The target was a HAD family hydrolase from Gulosibacter.

Target sequence: MTVRPESSEQHRSSTVLHAVLWDMDGTLIDSEVEWTRAQSALLERFGLPALTPAVEAQFVGVAIEQAALRFQELGVPLSTDDIAREITDDVARRVAAGVNWRPGVADLLTELQAARIPMAVVTNSSQSIVDAILTRLPGHGFAAVVTSERVTNPKPHPEPYELAAADLGVTPRFAVAIEDSPTGVASAVSAGCTVLAVPHGVGIAAGDSYHVRPTLAGMGIAELEQLLANPIQ

Starting minibinder: MELTEEERAELRNILEMARYFKDRGNRDVYRLMLNELVNRVRIYFYFSSDPPDPPDPDFEDFTEDDVEAYLAR

Here is the predicted structure of the unmutated complex.
């Protein structure tokens, strides 16, 4: 009677969490408020009407460069590059002054760091926003940061999550990507990650290709490892 | 309606991902991408000087072919 001593144990241990790949806006932080405030401040500076809540909601997940074109059409008398820079700089200042962490994020970050599980930030946002957030995470070192400046193809393309997994030296299937948006879910699924959607502002229908939870509150490493044990069809 | 090159590229990227998941039989993510197409078209038409009727938010009525036709304008 011969039992392969480590193969069956390692097969069960293949549910071990190798990394967490974090979306930033709407996932780590409730940044929508700061983007809305910065956008409103820009319009107010030039005496332009505020956007309605319905239009504000439609900008969730839109790249700032694309939104800047629309602000220019509304009458903002700046180049699109200047609009994008001014809004991004304003958001960075607001985030540096005080981060509004999403529920459960701080506890999970603490648990991941204590367990020495590698983490990355994966965002369509700029490095300056990520830098502002990281100044507010004492003792938390992300091992990789993938921003808009580092990719040719932003979300929903798989490149941002592929690059993050490569930077961490992990196989995407054994990483959990945490996302709040359909664009981000598509990006992470196409990269081959195990995906946990925690919707914020925009609904994400239940599906078999990703996991959905209403909140990260009460979620730790054990709960993330349960996601890895339930392979995506 | 006049789309910028950046807006066309965004719609094209979402459409390409919709096709990617459609071709693999991943209905869940395919429908997420169609809904994103509808949402992006709705945003872009909000600022148009000649906006079309908004797409039906039930994405069964707004298809990748509709986006292709729109991009050809």
């Amino acid at each position: 009677m011969t039992v392969r001593p480590e193969s069956s144990e390692q097969h069960r241990s293949s549910t071990v969490l190798h990394a967490v790949l974090w979306d930033m806006d709407g996932t780590l932080i409730d940044s929508e408020v700061e983007w809305t405030r910065a956008q409103s401040a820009l319009l107010e500076r030039f005496g332009l009407p505020a956007l309605t809540p319905a239009v504000e909601a439609q900008f969730v997940g839109v790249a700032i460069e694309q939104a800047a074109l629309r602000f220019q059409e509304l009458g903002v008398p700046l180049s699109t590059d200047d609009i994008a820079r001014e809004i991004t700089d304003d958001v960075a200042r607001r985030v540096a002054a005080g981060v509004n962490w999403r529920p459960g994020v701080a506890d999970l970050l603490t648990e991941l760091q204590a367990a020495r599980i590698p983490m990355a930030v994966v965002t369509n946002s700029s490095q300056s926003i990520v830098d502002a957030i990281l100044t507010r995470l004492p003792g938390h070192g992300f091992a990789a940061v993938v921003t808009s400046e580092r990719v040719t193809n932003p979300k929903p393309h798989p490149e941002p999550y592929e690059l993050a997994a490569a930077d961490l030296g992990v196989t995407p299937r054994f990483a959990v990507a945490i996302e709040d948006s359909p664009t981000g879910v598509a990006s992470a699924v196409s990269a081959g990650c195990t995906v946990l959607a925690v919707p914020h502002g925009v609904g994400i229908a239940a599906g078999d290709s990703y996991h959905v939870r209403p909140t990260l509150a009460g979620m730790g490493i054990a709960e993330l490892e349960q996601l890895l044990a339930n392979p995506i069809q | 309606m006049e789309l910028t090159e950046e807006e066309r590229a965004e719609l094209r990227n979402i459409l390409e991902m919709a096709r990617y998941f459609k071709d693999r039989g991943n209905r869940d993510v395919y429908r997420l991408m169609l809904n994103e197409l509808v949402n992006r078209v709705r945003i872009y038409f909000y600022f148009s000087s000649d906006p079309p009727d908004p797409p039906d938010p039930d994405f069964e009525d707004f298809t990748e072919d509709d986006v292709e036709a729109y991009l050809a304008r």

All structures and binding outcomes described here were predicted by computation, and none was measured.

## Candidate 1

The binder received serine in place of Glu36 and tyrosine in place of Arg40, both in its second helix. The glutamate had grazed the target's Pro182 and Thr183, and the arginine had hydrogen-bonded to the backbone of target Gly61. Introducing these mutations greatly decreased predicted affinity.

Ser36 lay against target Pro156 and Thr183, and Tyr40 against Gln66. The binder shifted, and its Phe21 left target Ala186 and Val189. Losing the backbone hydrogen bond may have unseated it, so the starting sequence remained the working design.

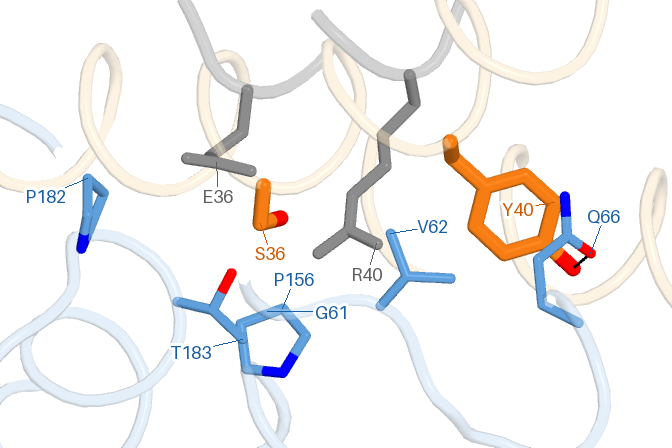
Ser36 and Tyr40 near target Gly61, Gln66, Pro156 and Thr183, with old side chains gray, new ones orange and target residues blue. These views use one predicted model apiece and draw its polar contacts as dashes; some don't hold up in repeat predictions, and the text doesn't count them.

## Candidate 2

Alanine went in place of Glu6, a first-helix residue with a backbone hydrogen bond to target Gln66, and arginine in place of the binder's Phe59, a loop residue without a steady partner. Compared with the working design, the pair was predicted to enhance affinity, and both were carried forward.

Ala6 kept the bond, and Arg59 found no partner. Elsewhere, binder Met1 reached target Glu73, and Tyr44 formed a backbone hydrogen bond with target Arg70. Any benefit was probably indirect.

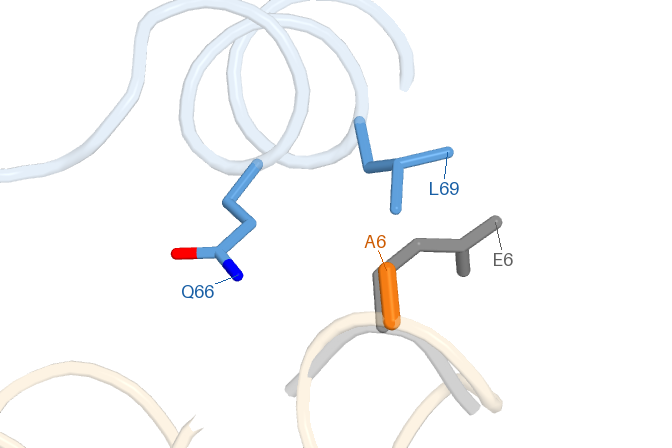
Alanine in place of Glu6, beside target Gln66 and Leu69.

## Candidate 3

This candidate had isoleucine in place of Phe21 and serine in place of Tyr44. The first-helix phenylalanine had covered target Ala186, Val189 and Ser190, while the tyrosine had hydrogen-bonded to Gln66 and, through backbone, to Arg70. The model indicated severely impaired binding.

Ile21 only brushed Ala186 and Ser190, and Ser44 kept just the backbone bond. Both side chains were probably too short to replace the rings.

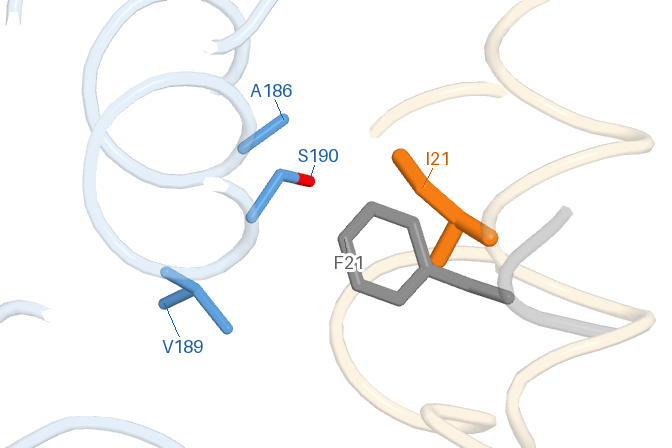
Isoleucine in place of Phe21, facing target Ala186, Val189 and Ser190.

## Candidate 4

Leucine in place of Phe21 accompanied valine in place of Glu36. The ring had rested on target Ala186, Val189 and Ser190, and the glutamate on Pro182 and Thr183. Per the model, these mutations probably lowered affinity.

Leu21 scarcely reached Ser190, and Val36 retained only Pro182. Hydrophobicity alone seemed insufficient at position 21, where a broad ring could span the target helix.

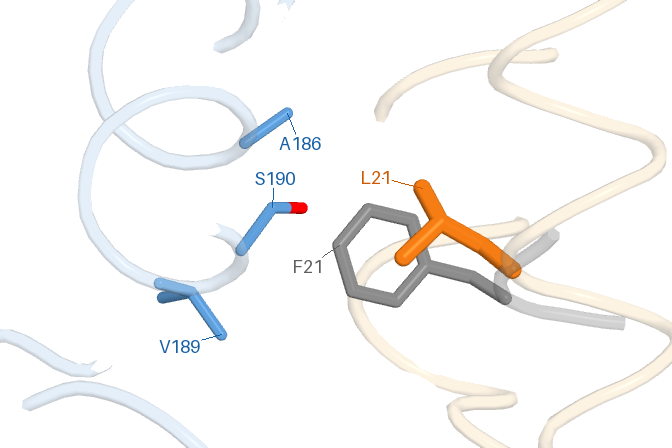
Leucine in place of Phe21, facing target Ala186, Val189 and Ser190.

## Candidate 5

Threonine in place of Phe21, the ring over target Ala186, Val189 and Ser190, came with asparagine in place of Asp28. That second-helix aspartate had touched target Gly207 and Tyr210 and hydrogen-bonded to the backbone of Asp208. Introducing the pair sharply decreased predicted affinity.

The binder could not be placed reliably, leaving no new contacts to interpret. Removing both the ring and a charge suited to backbone amides may have weakened two anchors at once.

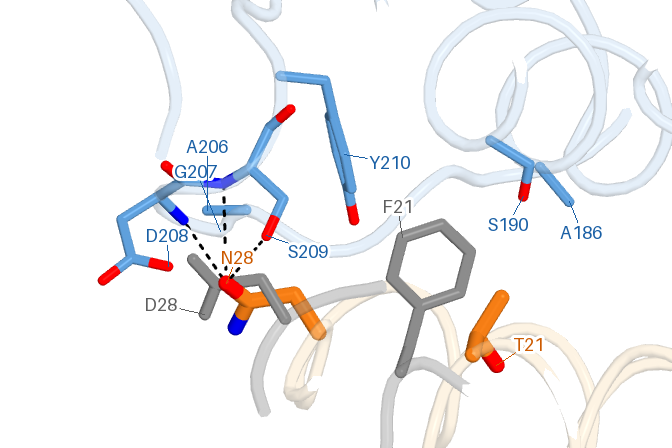
Thr21 and Asn28, with target Ala186, Ser190 and the stretch from Ala206 to Tyr210.

## Candidate 6

Alanine stood in place of both Val29 and Phe47 in the second helix. The valine had nestled against target Ala186, Val189 and Tyr210, and the phenylalanine against target Phe59, Arg70 and Leu74. Relative to the working design, this was predicted to reduce affinity.

Ala29 had no lasting contact, Ala47 only skimmed Arg70, and binder Asp28 lost target Tyr210. A methyl group was probably too small to fill the valine's hydrophobic niche.

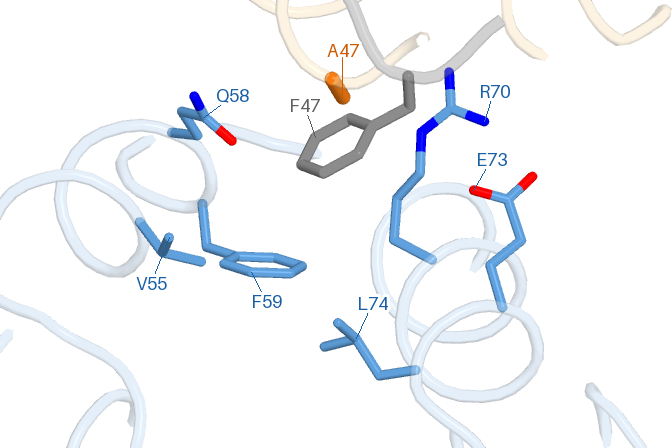
Alanine in place of Phe47, near target Phe59, Arg70 and Leu74.

## Candidate 7

Lysine went in place of Ala9 in the first helix, and arginine in place of Asn39 in the second. Neither original residue had steadily touched the target. The model indicated improved binding, and both mutations joined the working design.

Lys9 grazed target Thr152, and Arg39 lay against Val202. Their length may have extended the interface, and positive charge may have suited this acidic target, although no new salt bridge appeared.

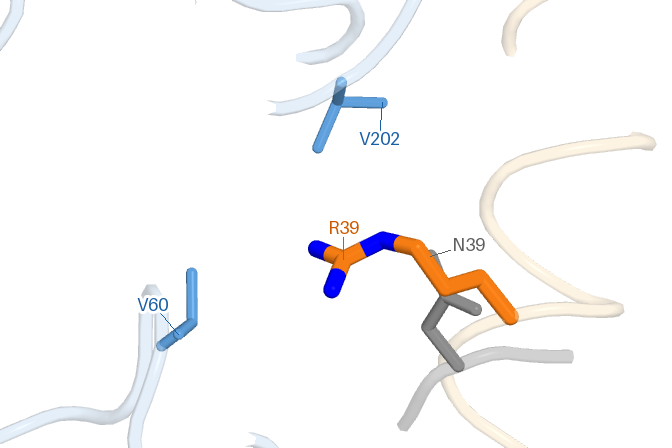
Arginine in place of Asn39, near target Val60 and Val202.

## Candidate 8

The mutations were phenylalanine in place of Asp28 and valine in place of Ile43. The aspartate had touched target Gly207 and Tyr210 and hydrogen-bonded to Asp208 and Ser209, while the isoleucine had leaned on Gln58. According to the model, the pair probably lowered affinity.

Val43 still met Gln58. Phe28 rested on Gly207 and Asp208 but could not hydrogen-bond to that loop, which was the likelier cost.

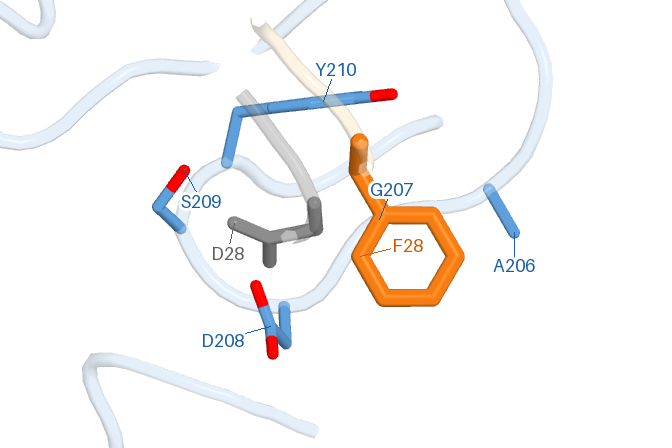
Phenylalanine in place of Asp28, beside target Ala206 through Tyr210.

## Candidate 9

Asparagine in place of Glu2, a loop residue with no regular partner, was combined with leucine in place of Phe47, which now touched only target Arg70. Introducing them left predicted affinity about the same, and neither was kept.

Neither new residue held a contact, suggesting that the ring's packing against Arg70 added little.

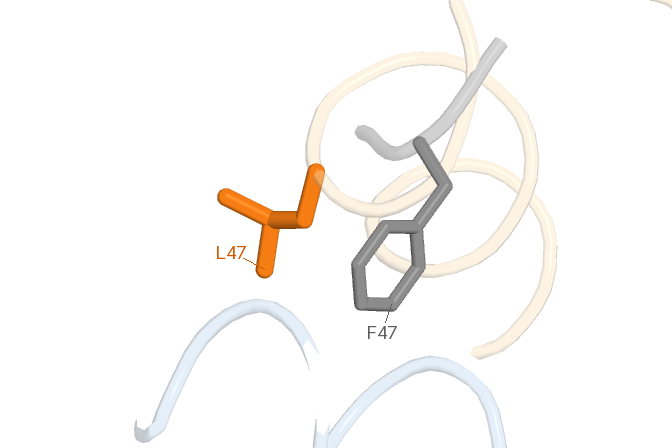
Leucine in place of Phe47, with the old binder laid onto the new pose and no target residue close enough to draw.

## Candidate 10

This candidate carried arginine in place of Glu7 and threonine in place of Tyr46. The first-helix glutamate had touched target Gln66 and formed a salt bridge with Arg70, and the second-helix tyrosine had rested on Val55. The pair was predicted to roughly preserve affinity, and the working design stayed unchanged.

Arg7 retained Gln66 without the salt bridge, and Thr46 lost Val55. Both lost interactions appeared dispensable, perhaps because they were peripheral.

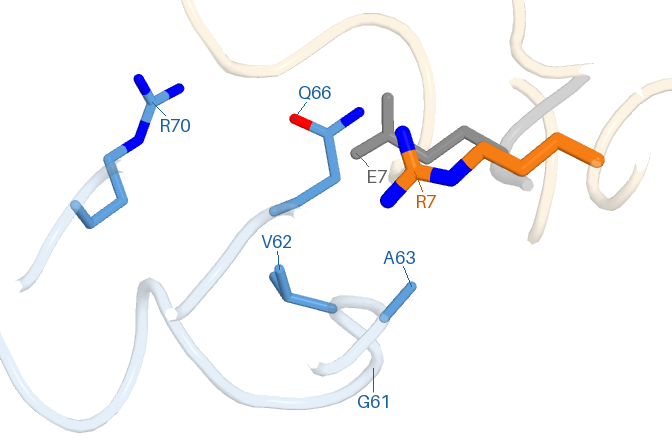
Arginine in place of Glu7, near target Gln66 and Arg70.

## Candidate 11

Proline went in place of Leu32, and arginine in place of Tyr46. The leucine had sat among target Pro182, Val185, Ile204 and Tyr210, and the tyrosine on Val55. Modelled binding was badly impaired.

Arg46 hydrogen-bonded to target Gln58, but Pro32 retained only Pro182, and binder Val29 and Arg39 lost Val189 and Val202, respectively. Proline probably both vacated a hydrophobic pocket and strained the second helix.

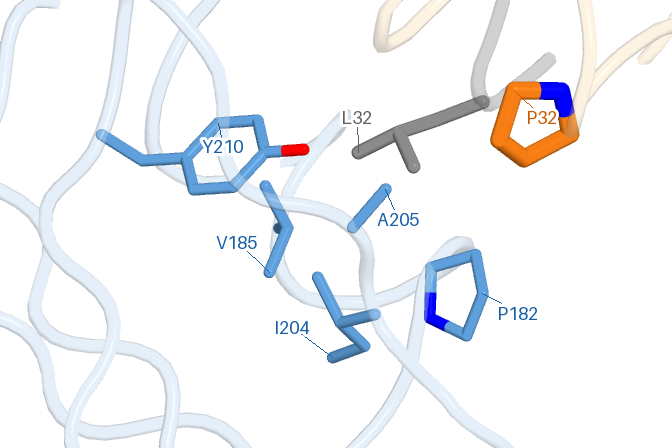
Proline in place of Leu32, facing target Pro182, Val185, Ile204 and Tyr210.

## Candidate 12

Alanine was put in place of both Tyr46 and Phe47, which had touched target Val55 and Arg70, respectively. Per the model, this probably did little to affinity, and the mutations were not retained.

Neither alanine engaged the target, so both rings seemed expendable. This pointed to Val29 as the likelier source of the loss in candidate 6, although the working design had changed since then.

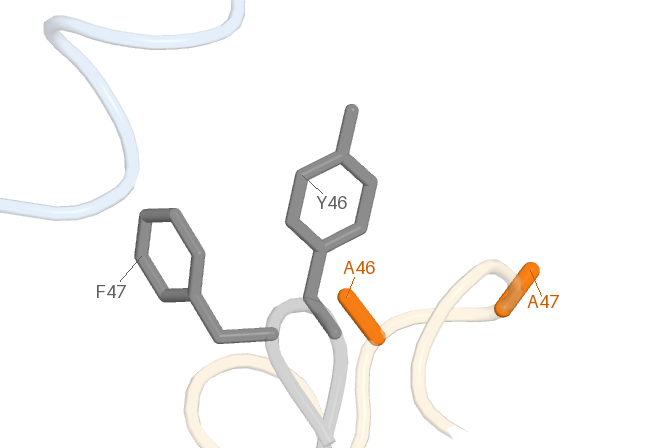
Alanines in place of Tyr46 and Phe47, with the old binder laid onto the new pose and no target residue within drawing range.

## Candidate 13

Glutamine stood in place of Thr4, a loop residue against target Leu69, and arginine in place of Ile14, a first-helix residue against target Pro156. Introducing these mutations greatly decreased predicted affinity.

Both contacts survived, and Arg14 added a hydrogen bond to target Thr183. However, binder Tyr20 lost Ser190 and Met33 lost Pro182. The long, charged side chain may have disturbed nearby packing.

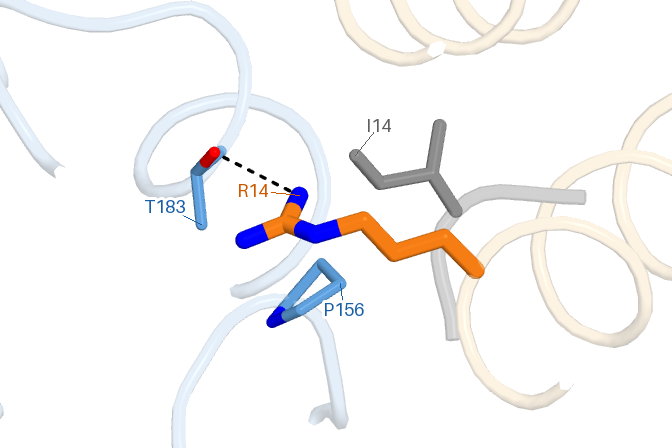
Arginine in place of Ile14, beside target Pro156 and Thr183.

## Candidate 14

Glutamate in place of Ile14 came with leucine in place of Tyr46, positions that had touched target Pro156 and Val55, respectively. Compared with the working design, the pair was predicted to reduce affinity steeply.

Leu46 met target Val55 and Phe59, but Glu14 held no contact, and binder Met17 lost target Pro158. Since position 46 had tolerated alanine and threonine, a charge beside the nonpolar proline ring was the more plausible cause.

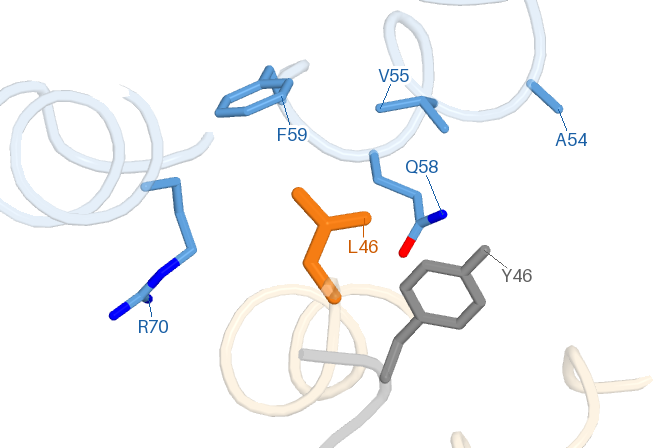
Leucine in place of Tyr46, near target Val55, Gln58 and Phe59.

## Candidate 15

The binder received glycine in place of Ile14, its contact with target Pro156, and phenylalanine in place of Asn26, a loop residue hydrogen-bonded to target Ser209. The model indicated greatly impaired binding.

Gly14 had no steady partner, and Phe26 traded the hydrogen bond for contact with Val189. Binder Met17, Tyr20 and Met33 also lost contacts. Glycine may have left a gap and loosened the helix, though the lost hydrogen bond could have contributed.

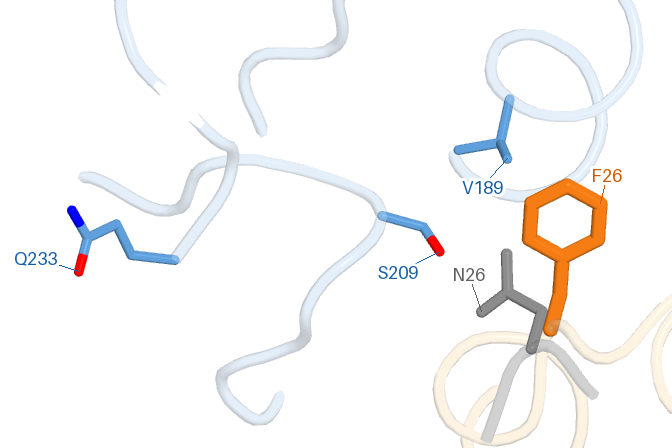
Phenylalanine in place of Asn26, near target Val189, Ser209 and Gln233.

## Candidate 16

Leucine went in place of Tyr20, which had touched target Ser190, and tryptophan in place of Val29, which had fitted against Ala186, Val189 and Tyr210. Per the model, the pair probably lowered affinity by a wide margin.

No dependable binding arrangement emerged. Tryptophan may have overfilled a niche that alanine had underfilled, although the effect of Leu20 could not be separated.

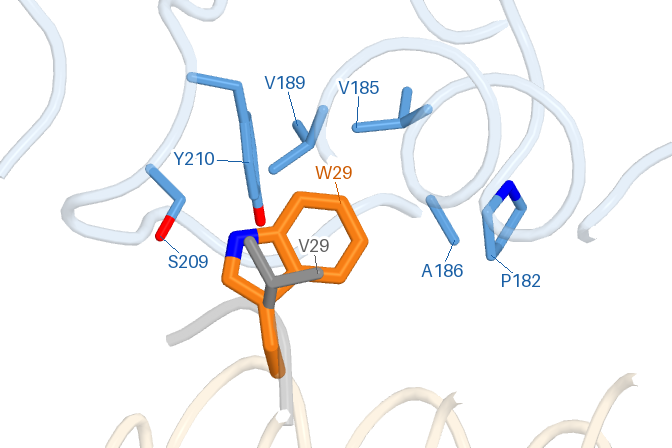
Tryptophan in place of Val29, among target Val185, Ala186, Val189 and Tyr210.

## What the predictions favored

The best design overall was candidate 7, which carried Ala6, Lys9, Arg39 and Arg59 and was predicted to bind far better than the starting sequence.

Final minibinder: MELTEAERKELRNILEMARYFKDRGNRDVYRLMLNELVRRVRIYFYFSSDPPDPPDPDREDFTEDDVEAYLAR

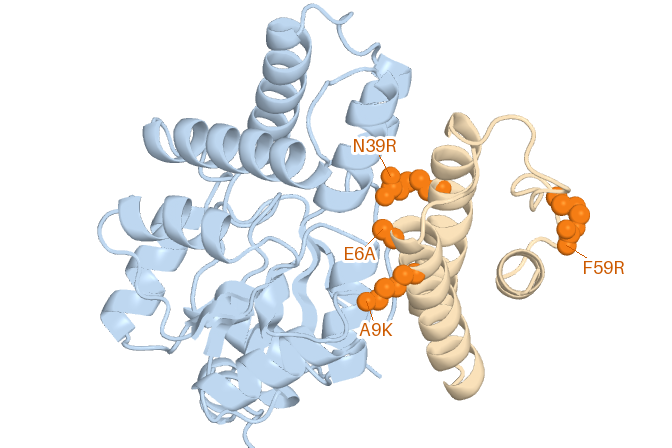
The final complex, with the target pale blue, the binder pale orange and side chains that differ from the start as orange spheres.

Because mutations came in pairs, the preferences at single positions remained inferences. The predictions favored a closely fitted hydrophobic core on the binder: an aromatic ring at 21 over target Ala186, Val189 and Ser190, a valine-sized residue at 29, and leucine at 32 among target Pro182, Val185, Ile204 and Tyr210. A nonpolar residue such as isoleucine suited position 14, joining Met17 and Met33 against target Pro156.

Around this core, they favored hydrogen bonds from binder Asn26 and Asp28 to the target's Asp208–Ser209 loop and from Arg40 to the Gly61 backbone, with long, basic side chains at 9 and 39. Binder positions 7, 46 and 47 appeared tolerant. The changes to avoid were charge or glycine at 14, smaller nonaromatic residues at 21, loss of the carboxylate at 28, a much smaller or larger side chain at 29, and proline at 32.